# Reshaping a nanobody interface against a DUF3052 protein

The starting design was a 122-residue nanobody, modelled against a largely helical face and adjoining loops of a DUF3052 domain-containing protein from Bacillales. All structures and binding effects here came from computational prediction, and none was measured.

Target: MDELLKKLRYKQGPAILLNAPEGYQSLIEEADNENDKMEFLLMFANNSEEVKTWFPKALSVLKEDGIFWIAFPKKSSKVKTDINRDTLFKLVQELSDFRAVSNVSLDEKWSALRFRHQDLVKSKK

Starting nanobody: QVQLVESGGGLVQAGGSLRLSCAASGRTLSKVAMGWFRQAPGKERDIVAAIYPKNDATYYADSVKGRFTISRDNAKNTVYLQMNSLKPEDTAVYYCNALFYLPRLYGPPVSWGQGTQVTVSS

Predicted starting complex, target first:
């Protein structure tokens, strides 16, 4: 569990899980106050419709360059879905200026892509 | 600094229509994803509709899909929410804001405005 948090780059600060599967167990203590901007956000989506449904909420609460993951079903999960790593990346790129910057395995059912705004990636000085 | 002014709310009978406006002053918001949010008494502020800068993509909450339409007029730096077939449960204060904000690109963060009250009577 602590190894997963390290893979997800979570250290501390306001965090939220969006659209998590029923019974999903996480060591992350979620923030109570929706007025806070999130340092860490993990959004689950089973398909492209769920991406479109939850992406606006994720954007509205994410802190500038907050850690942003979108979890999607692995092929091995046998979930019927119209998304995978490549099509998820393309969909997010079509909706926004966010770009995928890494991927990880969460568990046997879920993979996740981390997204950052393209201008924050290019703003190194 | 961007300032947002919501307008167009009011009292309307169920089944009626209203058009909300969100006028921005200062910098243009044509490259910013914008949203309409609402807050009913005793409830959290929740997103109702969004319009993205790319491909004119839109999002609607299930409770308003098919009844509400978000649009923008970049020449007027204004975002609209056309609300048709209004129901009493749409009663709330409506706010506009950016979905995601980058101070380096867009200037100081936009604060929530006063909103505009929409009241739908039966």
């Amino acid at each position: 569990m602590d190894e997963l948090l390290k893979k997800l780059r979570y250290k501390q600060g306001p965090a939220i899980l969006l659209n998590a599967p029923e019974g999903y167990q996480s060591l992350i203590e979620e923030a109570d106050n929706e007025n806070d901007k999130m340092e860490f956000l993990l959004m689950f989506a089973n398909n492209s419709e769920e991406v479109k449904t939850w992406f606006p909420k994720a954007l509205s609460v994410l802190k500038e360059d907050g850690i942003f993951w979108i979890a999607f079903p692995k092929k091995s999960s046998k979930v019927k879905t119209d998304i995978n790593r490549d099509t998820l990346f393309k969909l997010v790129q079509e909706l926004s200026d966010f770009r995928a910057v890494s991927n990880v395995s969460l568990d046997e059912k879920w993979s996740a892509l981390r997204f950052r705004h393209q201008d924050l990636v290019k703003s190194k000085k | 600094q961007v300032q947002l002014v919501e307008s167009g709310g009011g009292l309307v009978q169920a089944g009626g229509s209203l058009r909300l406006s969100c006028a921005a002053s200062g910098r243009t918001l044509s490259k910013v994803a914008m949203g309409w949010f609402r807050q009913a008494p005793g409830k959290e502020r929740d997103i109702v509709a969004a319009i993205y800068p790319k491909n004119d993509a839109t999002y609607y909450a299930d409770s308003v899909k098919g009844r509400f339409t978000i649009s923008r007029d970049n020449a007027k730096n204004t975002v609209y929410l056309q609300m048709n077939s209004l129901k009493p449960e749409d009663t709330a204060v409506y706010y506009c804001n950016a979905l995601f904000y980058l101070p380096r690109l867009y200037g100081p963060p936009v604060s929530w405005g006063q909103g505009t009250q929409v009241t739908v009577s039966s």

Residues are numbered sequentially along each chain, without an antibody numbering scheme. The binder's framework residues Phe37 and Ile47, with Tyr52 and Tyr59 of CDR2 and Leu99 of CDR3, lay along the target helix bearing Thr53, Phe55, Pro56, Leu59 and Ser60. Binder Lys54 formed a salt bridge with target Asp97. Further along CDR3, Phe100 rested against target Leu62, Glu64, Phe98 and His117, while residues 102 to 105 reached target Glu64, His117, Asp119 and Leu120.

## Design 1: Tyr59→Gln + Leu99→Tyr

In terms of predicted binding, Tyr59→Gln + Leu99→Tyr was a large step backward from the starting design. Binder Leu99 had touched target Pro56 and Leu59 and made a backbone hydrogen bond to Ser60, while Tyr59 had covered target Thr53 and Pro56. No reliable pose emerged. A tyrosine ring may have been too bulky at position 99, although that substitution was not tested alone.

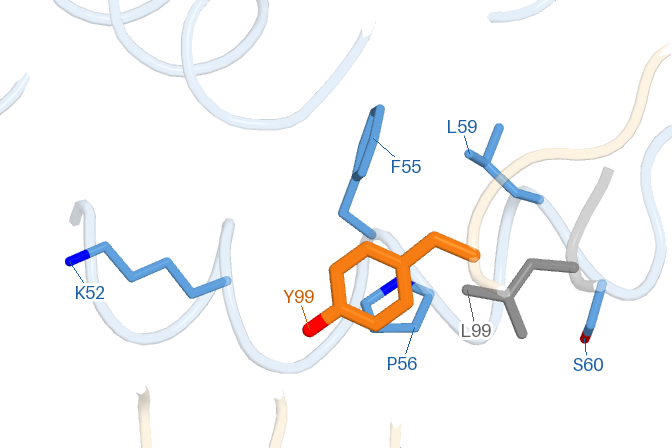
Binder Leu99→Tyr near target Pro56, Leu59 and Ser60, with the old side chain gray, the new one orange and target residues blue. Here and below, any dashes link polar atoms that lie close in one sampled model; the text follows the consensus of the predictions, so the two can differ.

## Design 2: Phe100→Ile + Leu105→His

Compared with the starting design, Phe100→Ile + Leu105→His produced much looser predicted binding. The model could not place this binder with confidence. Isoleucine perhaps could not span target Leu62, Glu64, Phe98 and His117 as the flat ring had, but replacing Leu105, which had leaned on target Asp119, may also have mattered.

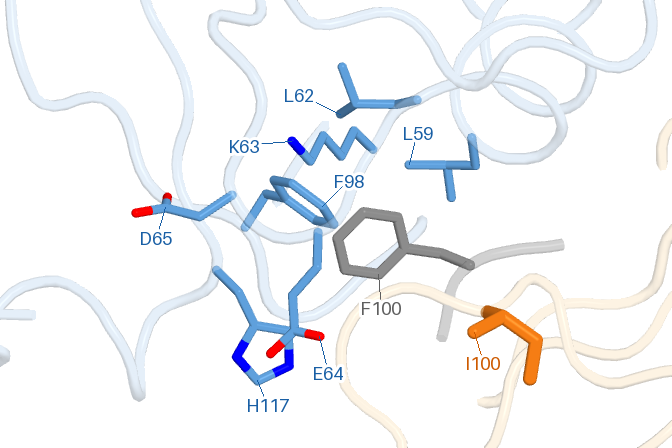
Binder Phe100→Ile among target Leu62, Glu64, Phe98 and His117.

## Design 3: Tyr59→Arg + Tyr106→Phe

Tyr59→Arg + Tyr106→Phe appeared to compromise predicted binding severely. Binder Tyr106 had only grazed target His117, whereas Tyr59 had lain on the helix. Arginine might have been repelled by nearby target Lys52, but without a dependable pose this remained conjecture.

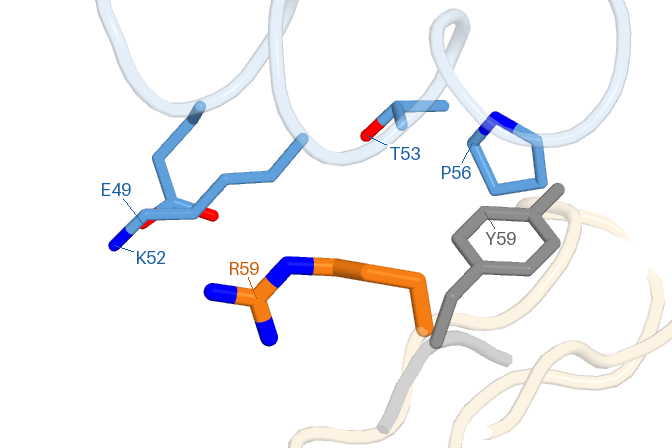
Binder Tyr59→Arg near target Lys52, Thr53 and Pro56.

## Design 4: Lys31→Gly + Pro108→Glu

With Lys31→Gly + Pro108→Glu in place, the starting design was roughly matched in predicted binding. Neither binder position, in CDR1 and CDR3 respectively, touched the target consistently before or after. Binder Leu105 gained contact with target Leu120, but the pair was not retained.

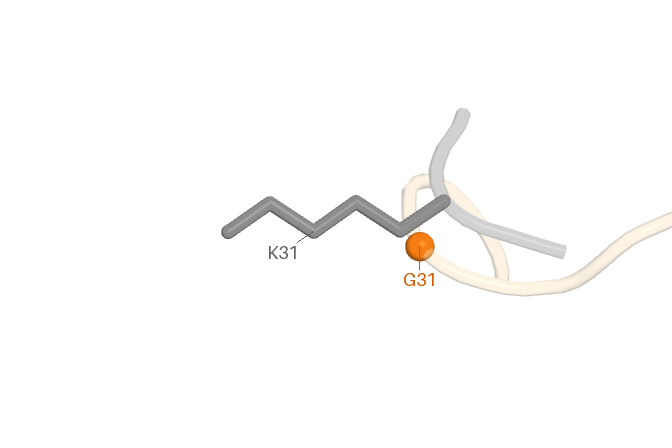
Binder Lys31→Gly, with no target residue close enough to draw.

## Design 5: Leu102→Tyr + Arg104→Lys

The likely effect of Leu102→Tyr + Arg104→Lys was that predicted binding became weaker. Binder Leu102 had nestled against target Glu64, His117 and Leu120, and Arg104 had paired with Glu64. The new pose was uncertain. Since lysine preserved the charge, crowding by tyrosine was a plausible but unproven cause.

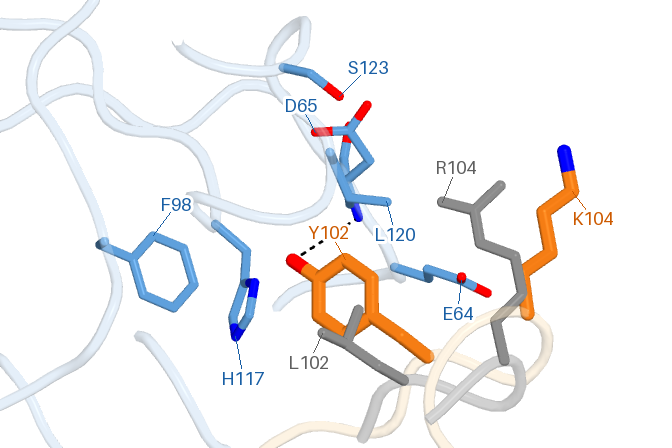
Binder Leu102→Tyr + Arg104→Lys near target Glu64, His117 and Leu120.

## Design 6: Tyr59→Gln + Leu102→Pro

For predicted binding, Tyr59→Gln + Leu102→Pro was a large improvement over the starting design. Binder Gln59 kept the contacts with target Thr53 and Pro56 and added Lys52, while Pro102 retained only Glu64. Elsewhere, binder Ile47, Ala50 and Leu105 gained target Lys57, Pro56 and His117, respectively.

Flexible, neutral glutamine may have suited the polar helix surface, and proline may have stiffened CDR3. Their shares could not be separated, but Gln59 was evidently tolerable, pointing suspicion in Design 1 toward Tyr99. This became the best design so far.

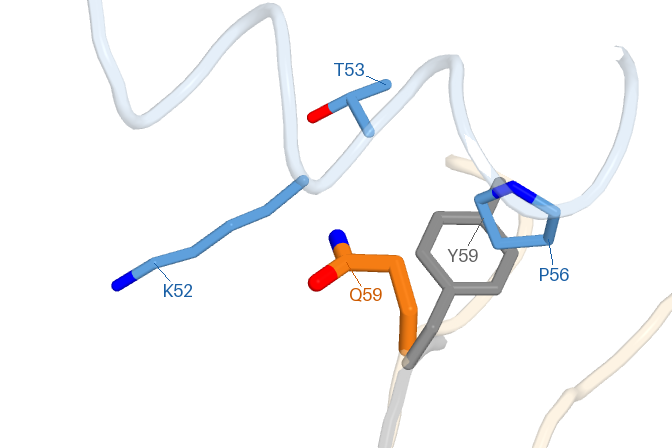
Binder Tyr59→Gln beside target Lys52, Thr53 and Pro56.

## Design 7: Thr28→Ser + Pro108→Glu

Added to Design 6, Thr28→Ser + Pro108→Glu produced tighter predicted binding. Neither position made lasting target contact, so any influence was presumably indirect. Binder Arg104 exchanged its salt bridge to target Glu64 for a hydrogen bond to the Asp119 backbone. Binder Pro103 gained target His117 and Leu120, while Pro102 left Glu64. These exchanges did not clearly explain the gain. Both substitutions were carried forward.

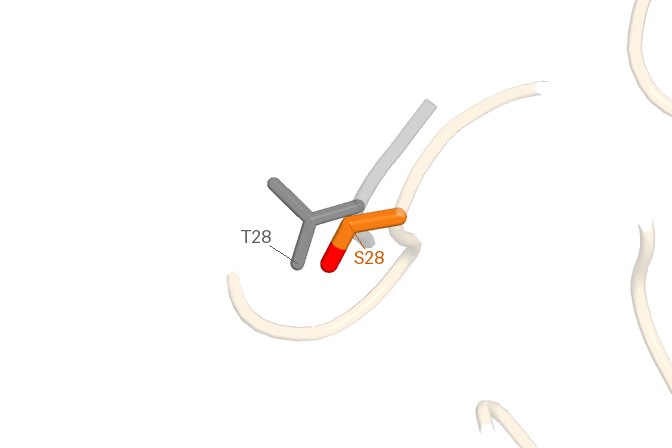
Binder Thr28→Ser, with no target residue near enough to show.

## Design 8: Gln59→Ser + Phe100→Asn

Gln59→Ser + Phe100→Asn appeared to undermine predicted binding sharply relative to Design 7. Binder Ser59 hydrogen-bonded to the backbone of target Lys52 but no longer reached Thr53 or Pro56. Asn100 kept none of phenylalanine's contacts, suggesting that a small polar amide was a poor match for the partly hydrophobic patch at target Leu62 and Phe98.

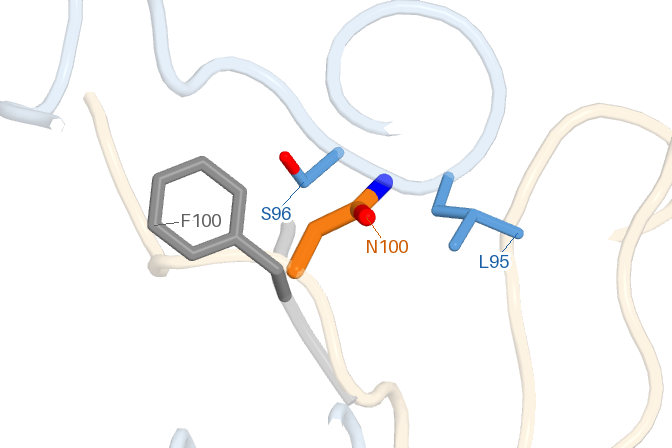
Binder Phe100→Asn near target Leu95 and Ser96, with the old binder laid onto the new pose.

## Design 9: Pro102→Glu + Pro103→Leu

Once Pro102→Glu + Pro103→Leu was introduced, Design 7 remained by far the better predicted binder. Binder Pro103 had touched target Glu64, His117 and Leu120, and the variant found no convincing pose. Removing both prolines may have loosened the loop, and glutamate brought negative charge toward an already acidic region.

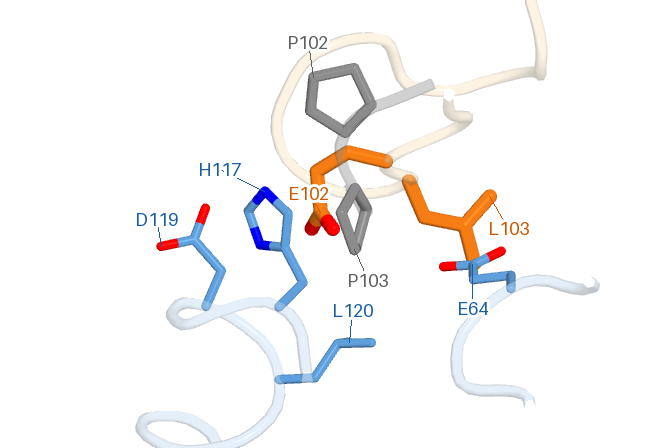
Binder Pro102→Glu + Pro103→Leu near target Glu64, His117, Asp119 and Leu120.

## Design 10: Pro53→Ser + Arg104→Ser

The expected effect of Pro53→Ser + Arg104→Ser was stronger binding than in Design 7. Binder Ser104 hydrogen-bonded to target Glu64 through both backbone and side chain, replacing arginine's bond to the Asp119 backbone. Binder Pro102 returned to Glu64, while Pro103 released target His117 and Leu120.

A short hydroxyl side chain may have let the loop settle around the carboxylate. Position 53 stayed out of contact but could have contributed through CDR2 shape. This became the best design so far.

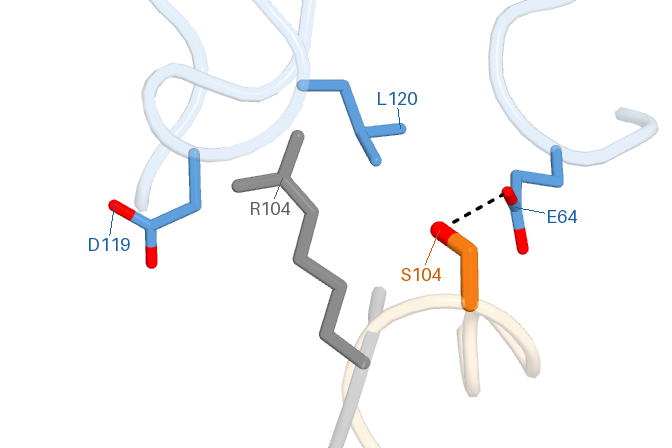
Binder Arg104→Ser near target Glu64, Asp119 and Leu120.

## Design 11: Phe100→Leu + Leu105→Phe

In modelled binding, Phe100→Leu + Leu105→Phe was a long step back from Design 10. Binder Leu100 touched target Leu59 and Phe98 but lost Leu62, Glu64 and His117. Phe105 gave up target Asp119 and Leu120, and binder Leu99 lost its backbone bond to target Ser60. Hydrophobicity alone seemed insufficient, since the shapes of these side chains apparently mattered too.

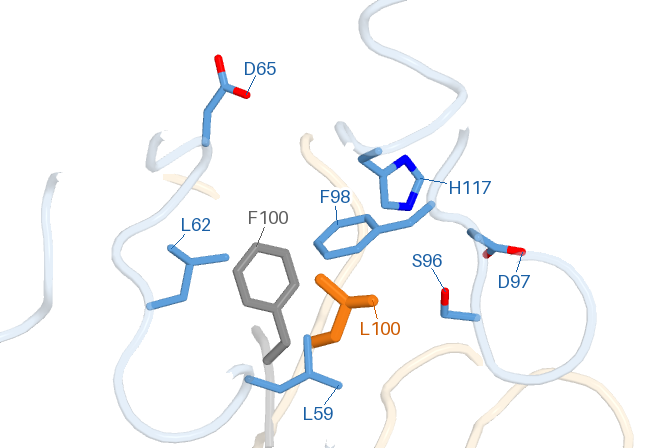
Binder Phe100→Leu among target Leu59, Leu62, Phe98 and His117.

## Design 12: Lys54→Glu + Tyr106→Gly

Lys54→Glu + Tyr106→Gly, set against the best design so far, gave far looser computed binding. Binder Lys54 had hydrogen-bonded to the backbones of target Gln93 and Ser96 and paired with Asp97. Glutamate lost these bonds and placed like charges together, a probable penalty. Gly106 also removed a faint contact with target His117 and may have made CDR3 more mobile.

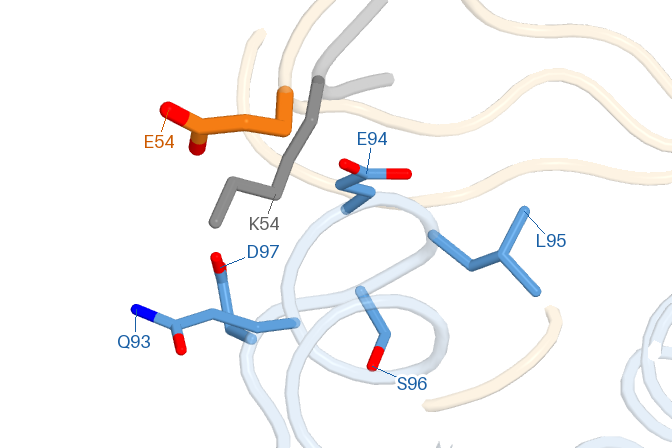
Binder Lys54→Glu beside target Gln93, Ser96 and Asp97.

## Design 13: Ala50→Ile + Tyr52→Arg

Ala50→Ile + Tyr52→Arg appeared to damage predicted binding heavily relative to Design 10. Binder Ile50 still met target Pro56, but Arg52 kept only Leu95, losing Phe55. The pose shifted, and binder Gln59 came away from target Thr53 and Pro56. Added bulk and charge probably fitted poorly against this nonpolar surface.

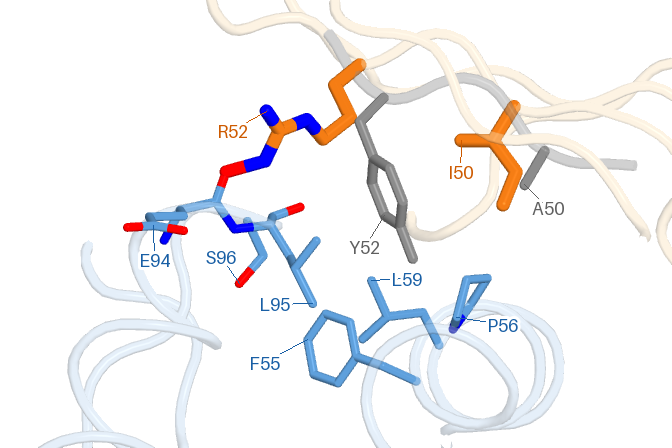
Binder Ala50→Ile + Tyr52→Arg near target Phe55, Pro56 and Leu95.

## Design 14: Tyr52→Phe + Tyr106→Leu

With Tyr52→Phe + Tyr106→Leu applied, Design 10 stayed well ahead in predicted binding. Binder Phe52 preserved the contacts with target Phe55 and Leu95 and added Pro56, while Leu106 lost touch with the target. Binder Gln59 released target Thr53, and Phe100 released Leu62. These modest changes did not readily explain so large a loss, though Tyr106 may have supported the shape of CDR3.

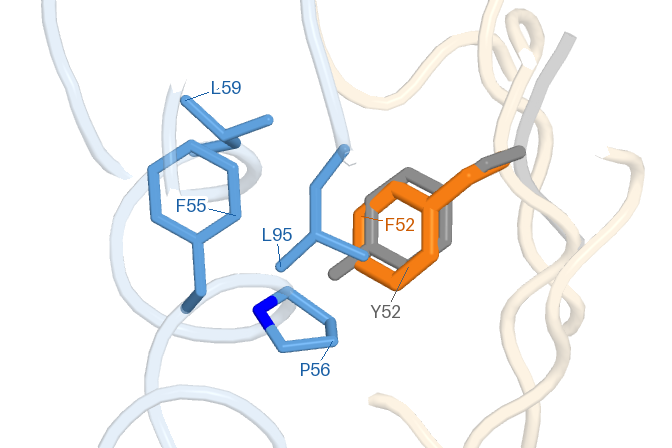
Binder Tyr52→Phe against target Phe55, Pro56 and Leu95.

## Design 15: Tyr52→Arg + Gln59→Asn

The predicted effect of Tyr52→Arg + Gln59→Asn was much weaker binding than in Design 10. No trustworthy pose was obtained. Arginine again replaced the ring facing target Phe55 and Leu95, and the shorter asparagine may have failed to span target Lys52, Thr53 and Pro56.

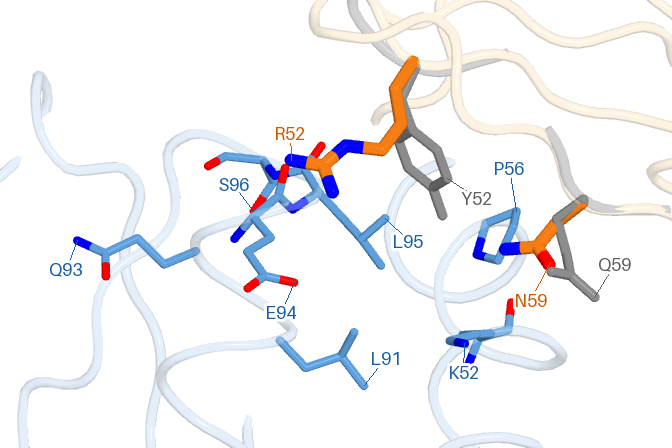
Binder Tyr52→Arg + Gln59→Asn near target Lys52, Pro56 and Leu95, with the variant laid onto the earlier design's pose.

## Design 16: Ala50→Arg + Tyr52→Phe

As for predicted binding, Ala50→Arg + Tyr52→Phe was a major retreat from Design 10. The binder's placement was unresolved. Arginine may have been too large where alanine had met target Pro56, but Phe52 had now featured in two losses, so the missing hydroxyl could also have mattered.

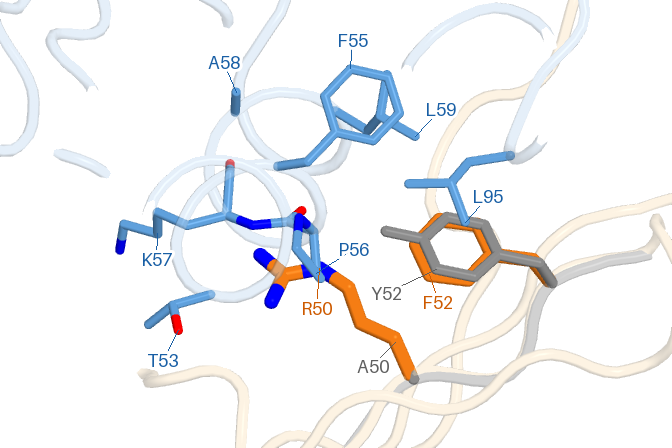
Binder Ala50→Arg + Tyr52→Phe near target Phe55, Pro56 and Leu95, with the variant overlaid on the earlier design's pose.

## What the target favored

Design 10 was the best overall, with a confidently modelled interface and far stronger predicted binding than the starting design. It carried Thr28→Ser + Pro53→Ser + Tyr59→Gln + Leu102→Pro + Arg104→Ser + Pro108→Glu.

Final nanobody: QVQLVESGGGLVQAGGSLRLSCAASGRSLSKVAMGWFRQAPGKERDIVAAIYSKNDATQYADSVKGRFTISRDNAKNTVYLQMNSLKPEDTAVYYCNALFYPPSLYGEPVSWGQGTQVTVSS

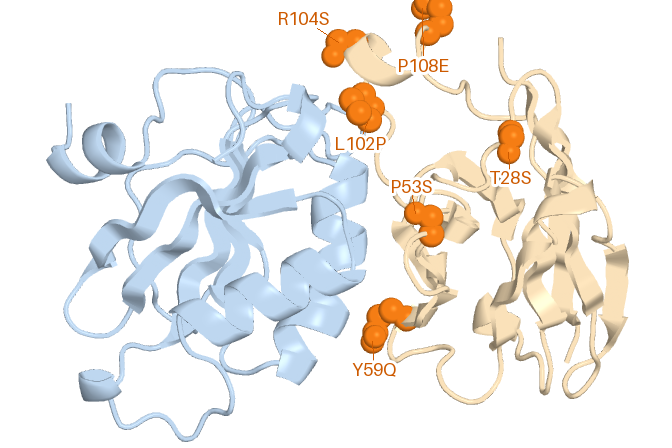
The final complex, with the target pale blue, the binder pale orange and side chains differing from the start shown as orange spheres.

Because substitutions came in pairs, preferences at individual positions remained inferences. Along the target helix, the predictions favored small Ala50 and aliphatic Leu99 against Pro56, Tyr52 against Phe55 and Leu95, and neutral Gln59 reaching Lys52. They favored positive Lys54 opposite target Asp97 and the ring of Phe100 across target Leu62, Phe98 and His117. At the CDR3 tip, they favored Pro102, Pro103 and hydrogen-bonding Ser104 around target Glu64, with Leu105 on target Asp119 and Leu120.

The predictions argued against bulk at binder positions 50 and 99, arginine at 52 or 59, and negative charge at 54 or 102. Every design that replaced Tyr52, Phe100, Leu105 or Tyr106 also fared far worse, so the predictions favored keeping all four, even though Tyr106 scarcely met the target.